User: The target is a YCII-related domain-containing protein from Kribbella, and the binder is a 76-residue minibinder.

Target: MSTPPRPGMESLTLILLSRPDNPPDLPEAESDAIQEAHLAFLDQQRANGVMGAAGPFRDQDDQTLRGLCVYRVGIEEARQYAAQDPAVQAGILIAEPLTWWFREGEIQLG

Starting design: SRLDGLNSEEQERTFQQVAARMKEVLPPSHVEAFAAALRRLFEKTGSLKEALEAMTAVAERVGKEGLAAVFREFLQ

A model of the two together, with the target as the first chain:
């Protein structure tokens, strides 16, 4: 259960997606299929309204950092959703949930 | 393979048959997502057989045995 933010703050749950140290070495066709299933999973999470944004990182120094998903639900619920990501289940991504506080009104998800 | 050489009408019929069978083993939200993934993978590879083979391997890897069995039905 996430800590409610103090007055004047809002919160969202971030799912940080990263590459594991020793990812499985998969045939190209299987890797492509996991990527398509991953993208379809993200589309479904947007359509359900539980996830408000997602995208890959670019230009980061640490290339193990792959992307970010922004959830409208608390950290335990977001963890459960992220665990259903085919890329996480296949072991090619690690999902780390983080509760993020920010000033009220600074972030508006579409 | 019976999947090679399908025209666009046969392709759409096949995708709908796969989706219908997936509904028997997955929640509705997952059916939509995996059917879309299969369609996009076919578009990328140009081969429905290769797309189904790859998706079967993924389903097996992630422990979705019912889904893998559905895909194998169409590969016979």
């Amino acid at each position: 259960m996430s800590t409610p933010p103090r007055p004047g703050m809002e919160s969202l749950t971030l799912i940080l997606l990263s590459r594991p140290d020793n990812p499985p070495d998969l045939p190209e066709a299987e890797s492509d299929a996991i990527q398509e299933a991953h993208l379809a999973f993200l589309d479904q999470q947007r359509a359900n309204g539980v996830m408000g944004a997602a995208g890959p990182f670019r230009d980061q120094d640490d290339q193990t950092l792959r992307g970010l998903c922004v959830y409208r639900v608390g950290i335990e619920e977001a963890r459960q959703y992220a665990a259903q990501d085919p890329a996480v289940q296949a072991g090619i991504l690690i999902a780390e949930p983080l509760t993020w506080w920010f000033r009220e009104g600074e972030i508006q998800l579409g | 393979s019976r999947l090679d050489g399908l025209n666009s009408e046969e392709q759409e019929r096949t995708f709908q048959q796969v989706a219908a069978r997936m509904k028997e083993v997955l929640p509705p939200s997952h059916v939509e997502a995996f059917a879309a993934a299969l369609r996009r993978l076919f578009e990328k590879t140009g081969s429905l057989k290769e797309a189904l083979e790859a998706m079967t391997a993924v389903a097996e890897r992630v422990g979705k045995e019912g889904l893998a069995a559905v895909f194998r039905e169409f590969l016979q």

How does the design sit?

Advisor: Its second and third helices lie against a mostly helical surface. Binder Phe34, Ala37, Leu41, Met55 and Val58 cover a patch around target Ala33 and Ala37, while binder Arg40 and Arg61 form salt bridges with target Glu36 and Glu30, respectively. All structures and binding changes here are computed predictions, not measurements.

User: What does V62M do in helix 3?

Advisor: It is predicted to be damaging. Methionine touches target Gln89 and Ala90 just as valine does. Binder Val58 shifts from target Ala33 to Glu30, but the contacts offer no clear cause. Valine stays.

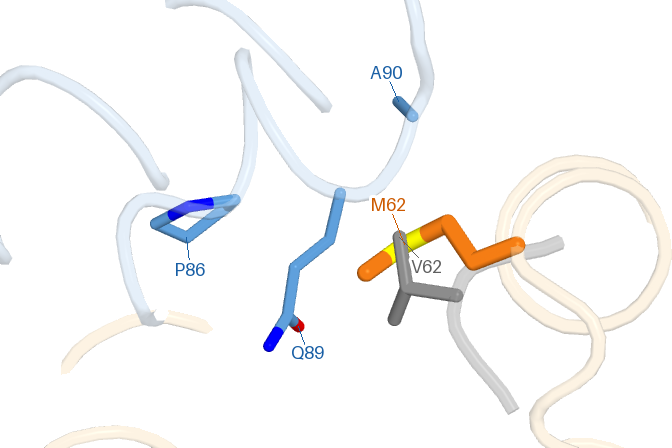
V62M beside target Pro86, Gln89 and Ala90, with the old side chain gray, the new one orange and target residues blue. The close-ups each come from a single predicted structure, whose polar contacts are dashed; the text goes by what most predictions agree on, which may be fewer bonds.

User: And A37E, in helix 2?

Advisor: This change is predicted to be severely damaging. The binder's alanine fits against target Glu36 and Ala37, whereas the variant has no reliable placement. Glutamate probably crowds the site and may repel target Glu36.

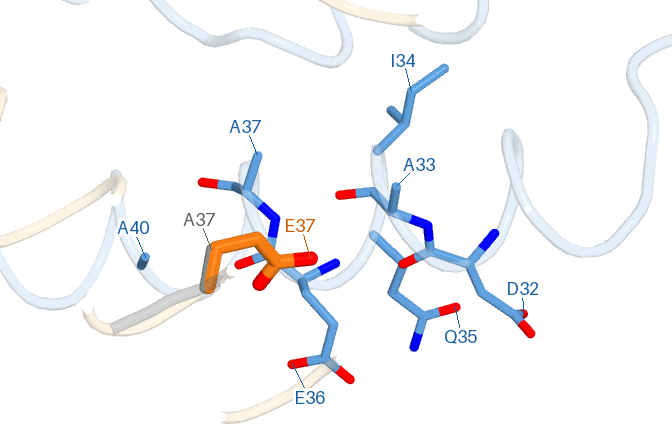
A37E laid onto the earlier pose, near target Ala33, Glu36 and Ala37.

User: What about A37K with A57R?

Advisor: Together they are predicted to be highly damaging. The replaced alanines touch target Glu36 and Glu30, respectively, so positive charges might seem suitable, yet no convincing complex emerges. Bulk may outweigh charge, though neither change can be blamed alone.

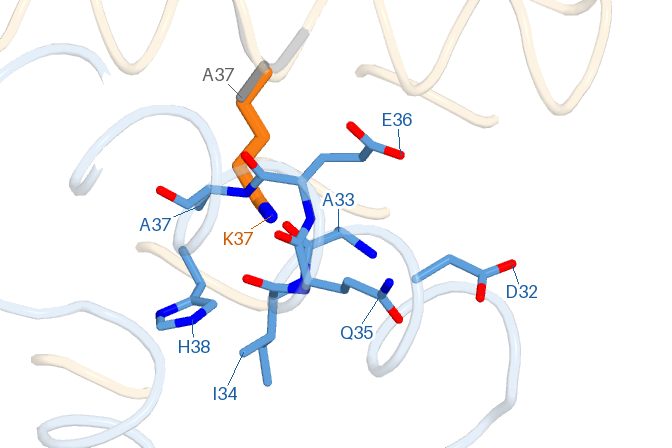
A37K laid onto the earlier pose, near target Asp32, Glu36 and Ala37.

User: How does L41K fare?

Advisor: It is predicted to be very damaging. From helix 2, leucine rests on target Asp32, Ala33 and Glu36; with lysine, the binder's position is uncertain. Nonpolar packing seems more useful here than a charge complementing those acids.

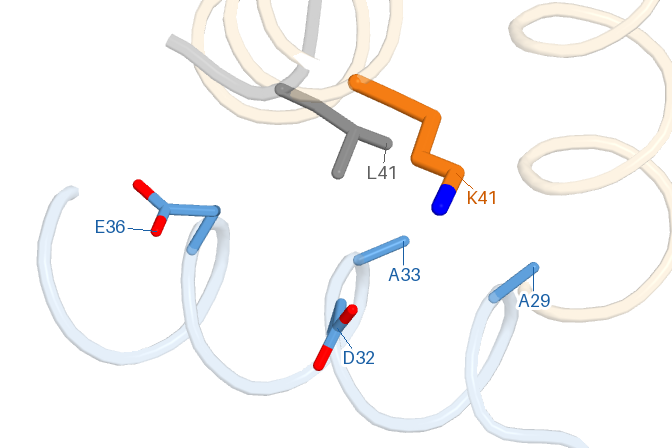
L41K with target Ala29, Asp32, Ala33 and Glu36.

User: What happens with A37F?

Advisor: Phenylalanine is predicted to be severely damaging. Alanine's close fit against target Glu36 and Ala37 gives way to an unsettled pose. Since an uncharged ring also fares badly, limited room is the likely problem.

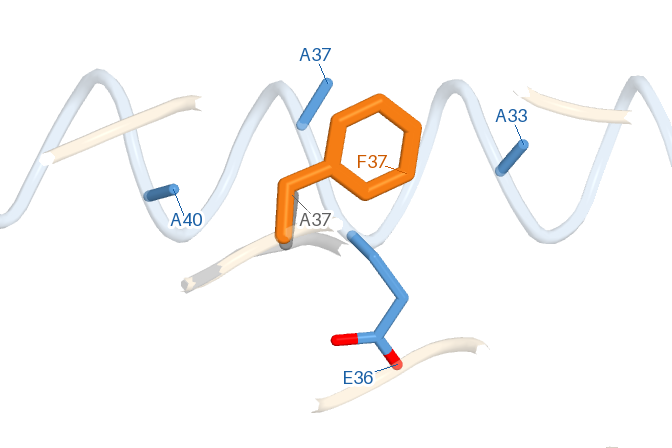
A37F among target Ala33, Glu36, Ala37 and Ala40.

User: And V58I, in helix 3?

Advisor: Even this small addition is predicted to be highly damaging. Valine nestles against target Ala33 and Ile34, and the isoleucine variant cannot be placed with confidence, suggesting no space for another carbon.

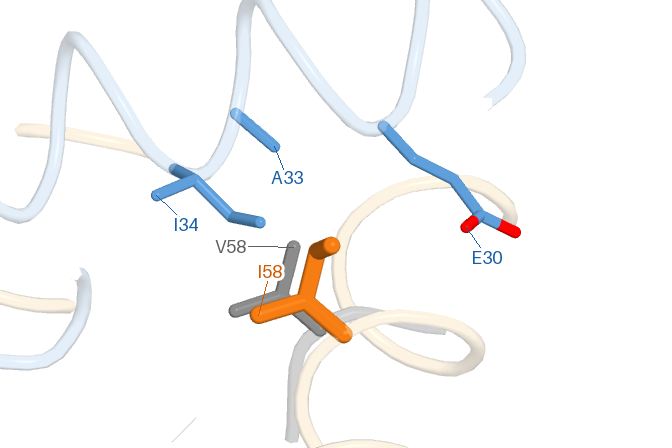
V58I beside target Glu30, Ala33 and Ile34.

User: What comes of R40Q plus V62L?

Advisor: The pair is predicted to be tolerated, ranking about level. Glutamine loses arginine's salt bridge but still touches target Glu36, and leucine keeps valine's contacts with target Gln89 and Ala90. New contacts elsewhere, including a hydrogen bond from binder His30 to the backbone of target Gln84, may compensate. The start remains the best design so far.

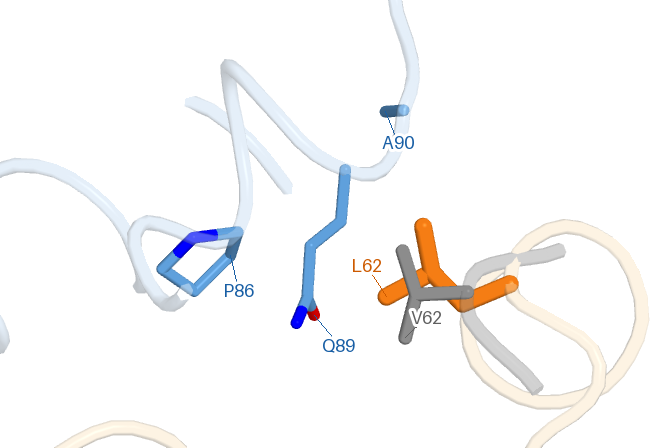
V62L near target Pro86, Gln89 and Ala90.

User: What about M55F, in helix 3?

Advisor: This step is predicted to be strongly advantageous. Phenylalanine covers target Ala33 as methionine does, and binder Phe34 gains contact with target Phe41. A broad, rigid ring plausibly fits over a small alanine better than a flexible chain. M55F is carried forward.

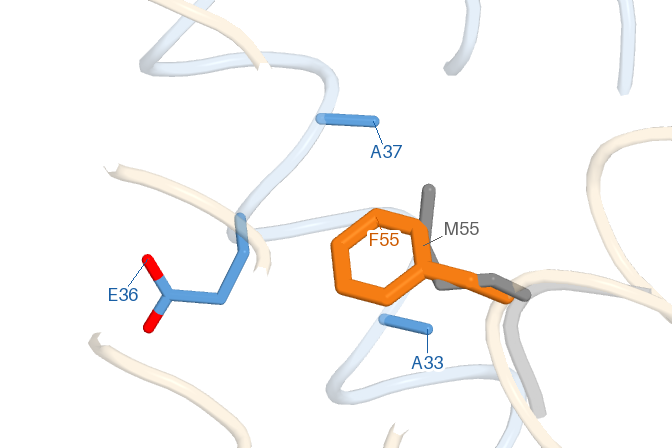
M55F with target Ala33, Glu36 and Ala37.

User: On that background, what does A37G do?

Advisor: It is predicted to be damaging, so it is set aside. Alanine leans on target Glu36, which glycine only grazes, and binder Phe34 loses target Ala37 and Ala40. Removing the methyl may cost both packing and helix stability.

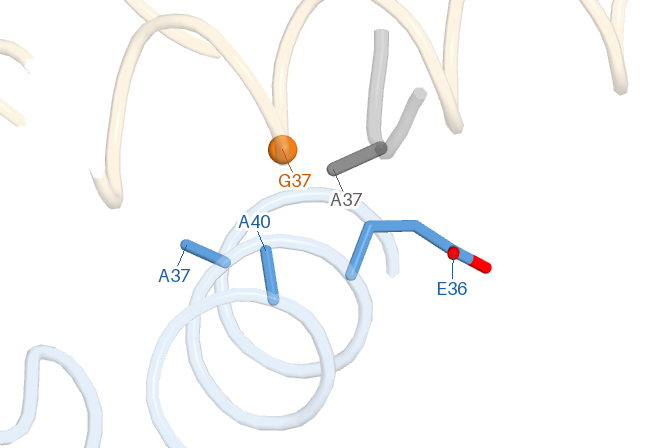
A37G beside target Glu36, Ala37 and Ala40.

User: And S29D together with F55Q?

Advisor: They are predicted to be very damaging. In helix 2, aspartate only brushes target Gln44, much like serine. Glutamine gives up the ring's packing on target Ala33, and binder Phe34 loses contacts too. A polar group over a nonpolar patch is a plausible cause, but the changes are not separated.

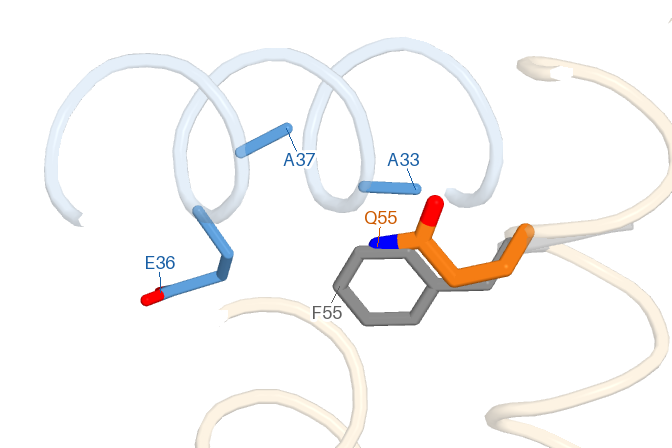
F55Q near target Ala33, Glu36 and Ala37.

User: How does F34Y do in helix 2?

Advisor: Tyrosine is predicted to be severely damaging. Phenylalanine reaches target Ala37, Ala40, Phe41 and Pro86, of which tyrosine retains only Ala37. Its hydroxyl probably fits poorly in this nonpolar recess.

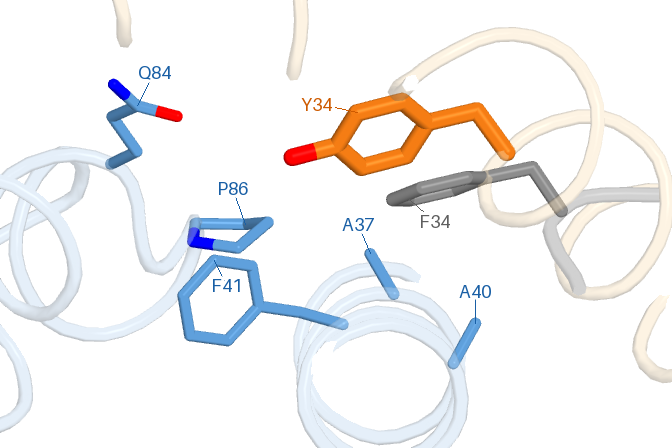
F34Y among target Ala37, Ala40, Phe41 and Pro86.

User: What about A33V with A37G?

Advisor: The combination is predicted to be advantageous, and both changes join M55F in the best design so far. In helix 2, valine trades alanine's contact with target Ala40 for Phe41 and Gln44, while glycine hardly meets the target. Binder Arg40 gains a salt bridge to target Asp43, although binder Phe34 loses some packing. Since A37G alone ranks lower, valine makes the difference on that background, perhaps with glycine letting the helix settle differently. Valine without glycine is untested.

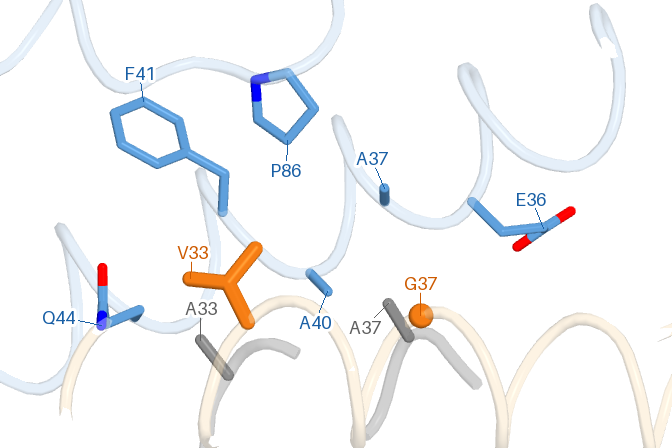
A33V and A37G, with the old binder laid onto the new pose, near target Glu36, Ala37, Phe41 and Gln44.

User: From there, what does G37S do?

Advisor: It is predicted to be highly damaging. Serine adds contact with target Glu36 and Ala37, but binder Phe34, Leu41 and Phe55 lose target Pro86, Asp32 and Ala37, respectively. Even a small side chain may wedge this arrangement apart.

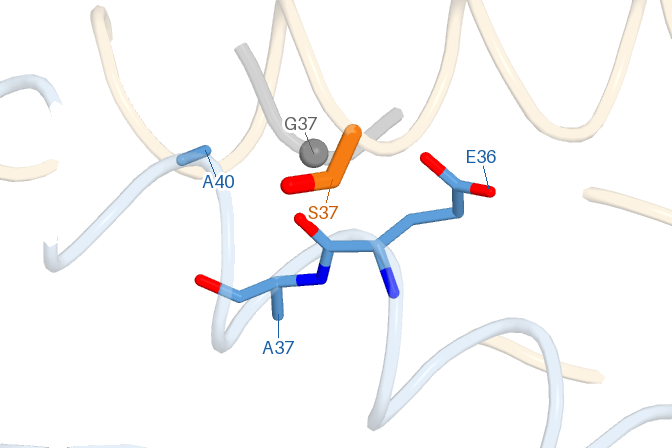
G37S with target Glu36, Ala37 and Ala40.

User: And L41R?

Advisor: Arginine is predicted to be damaging. It only skims target Asp32, Ala33 and Glu36, where leucine packs, and binder Lys44 loses its salt bridge to target Glu36. As with L41K, charge appears a poor substitute for fit.

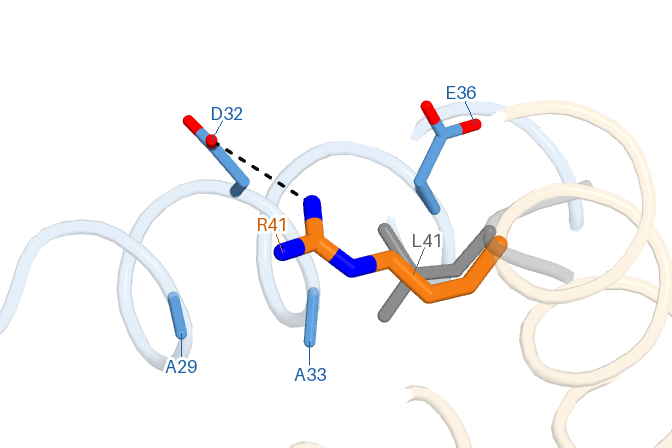
L41R beside target Ala29, Asp32, Ala33 and Glu36.

User: What happens with E32V and K64Y?

Advisor: This step is predicted to be tolerated, with no real gain, so neither change is kept. In helix 2, valine still touches target Gln44 but lacks glutamate's hydrogen bond to it. In a loop, tyrosine hydrogen-bonds to target Gln89, which lysine scarcely reaches. The effects may cancel.

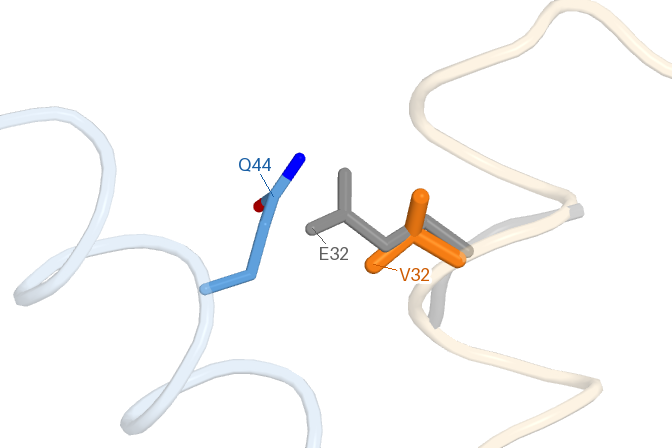
E32V next to target Gln44.

User: How about A54F, in helix 3?

Advisor: It is predicted to be severely damaging. Alanine sits directly against target Ala29, and the variant has no dependable pose. The helices probably approach too closely here to admit a ring.

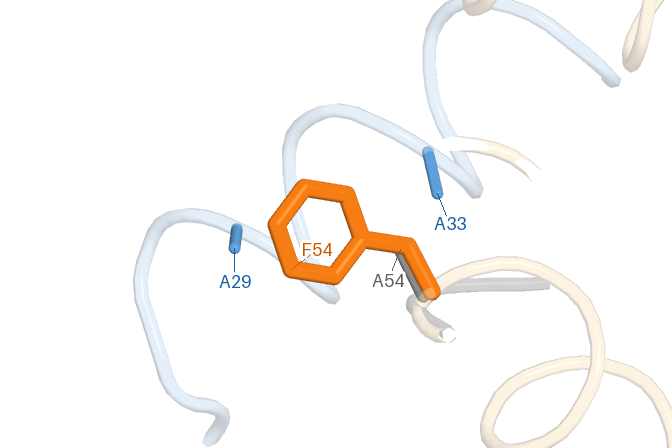
A54F with target Ala29 and Ala33.

User: And N7S with F55L?

Advisor: These are predicted to be very damaging. Binder position 7 lies in a loop and makes no lasting target contact either way. Leucine keeps target Ala33 but loses the ring's reach to target Ala37, and binder Phe34 and Leu41 also shed contacts. That suggests F55L is responsible, without excluding N7S.

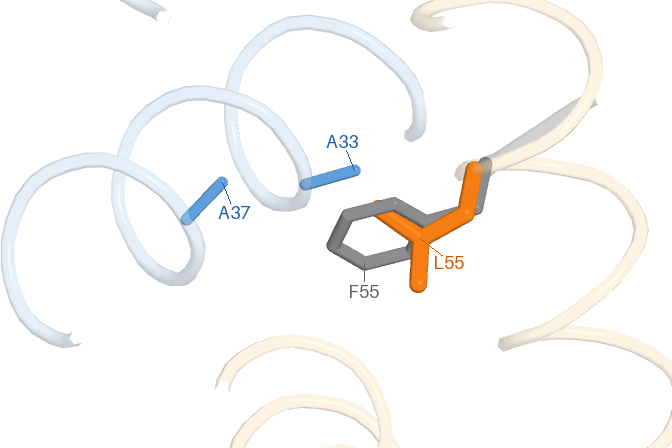
F55L beside target Ala33 and Ala37.

User: What do A54M and R61W do?

Advisor: The pair is predicted to be highly damaging. Beforehand, alanine touches target Ala29, and arginine, also in helix 3, lies on target Leu26 while pairing with Glu30. Afterwards, no trustworthy pose is found. Crowding, the lost charge or both could explain it.

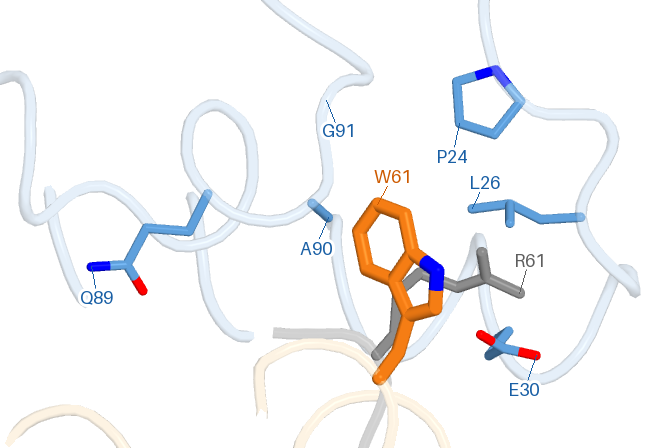
R61W laid onto the earlier pose, near target Leu26, Glu30 and Ala90.

User: Which design is best overall?

Advisor: The one carrying A33V, A37G and M55F. Its predicted binding is far better than the start's, and its interface is modelled with confidence.

Final design: SRLDGLNSEEQERTFQQVAARMKEVLPPSHVEVFAAGLRRLFEKTGSLKEALEAFTAVAERVGKEGLAAVFREFLQ

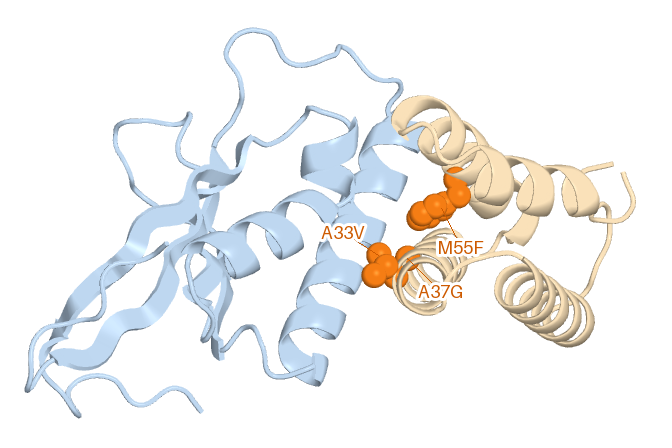
The whole final complex, with the target pale blue, the binder pale orange and side chains that differ from the start as orange spheres.

User: What does this target want from a binder?

Advisor: The predictions favor close nonpolar packing along its alanine-rich helix. On the binder, that means phenylalanine at 34 and 55, leucine at 41, valine at 58, and valine at 33 paired with glycine at 37. Position 54 appears to need a small residue such as alanine. Around that core, binder Arg40, Lys44 and Arg61 pair with the target's acidic residues, though losing Arg40 is tolerated alongside V62L in the starting design.

The predictions argue against bulk at binder positions 37, 54 and 58, serine in place of Gly37, a hydroxyl on Phe34, positive charge at 41 and methionine at 62, and probably against giving up the ring at 55.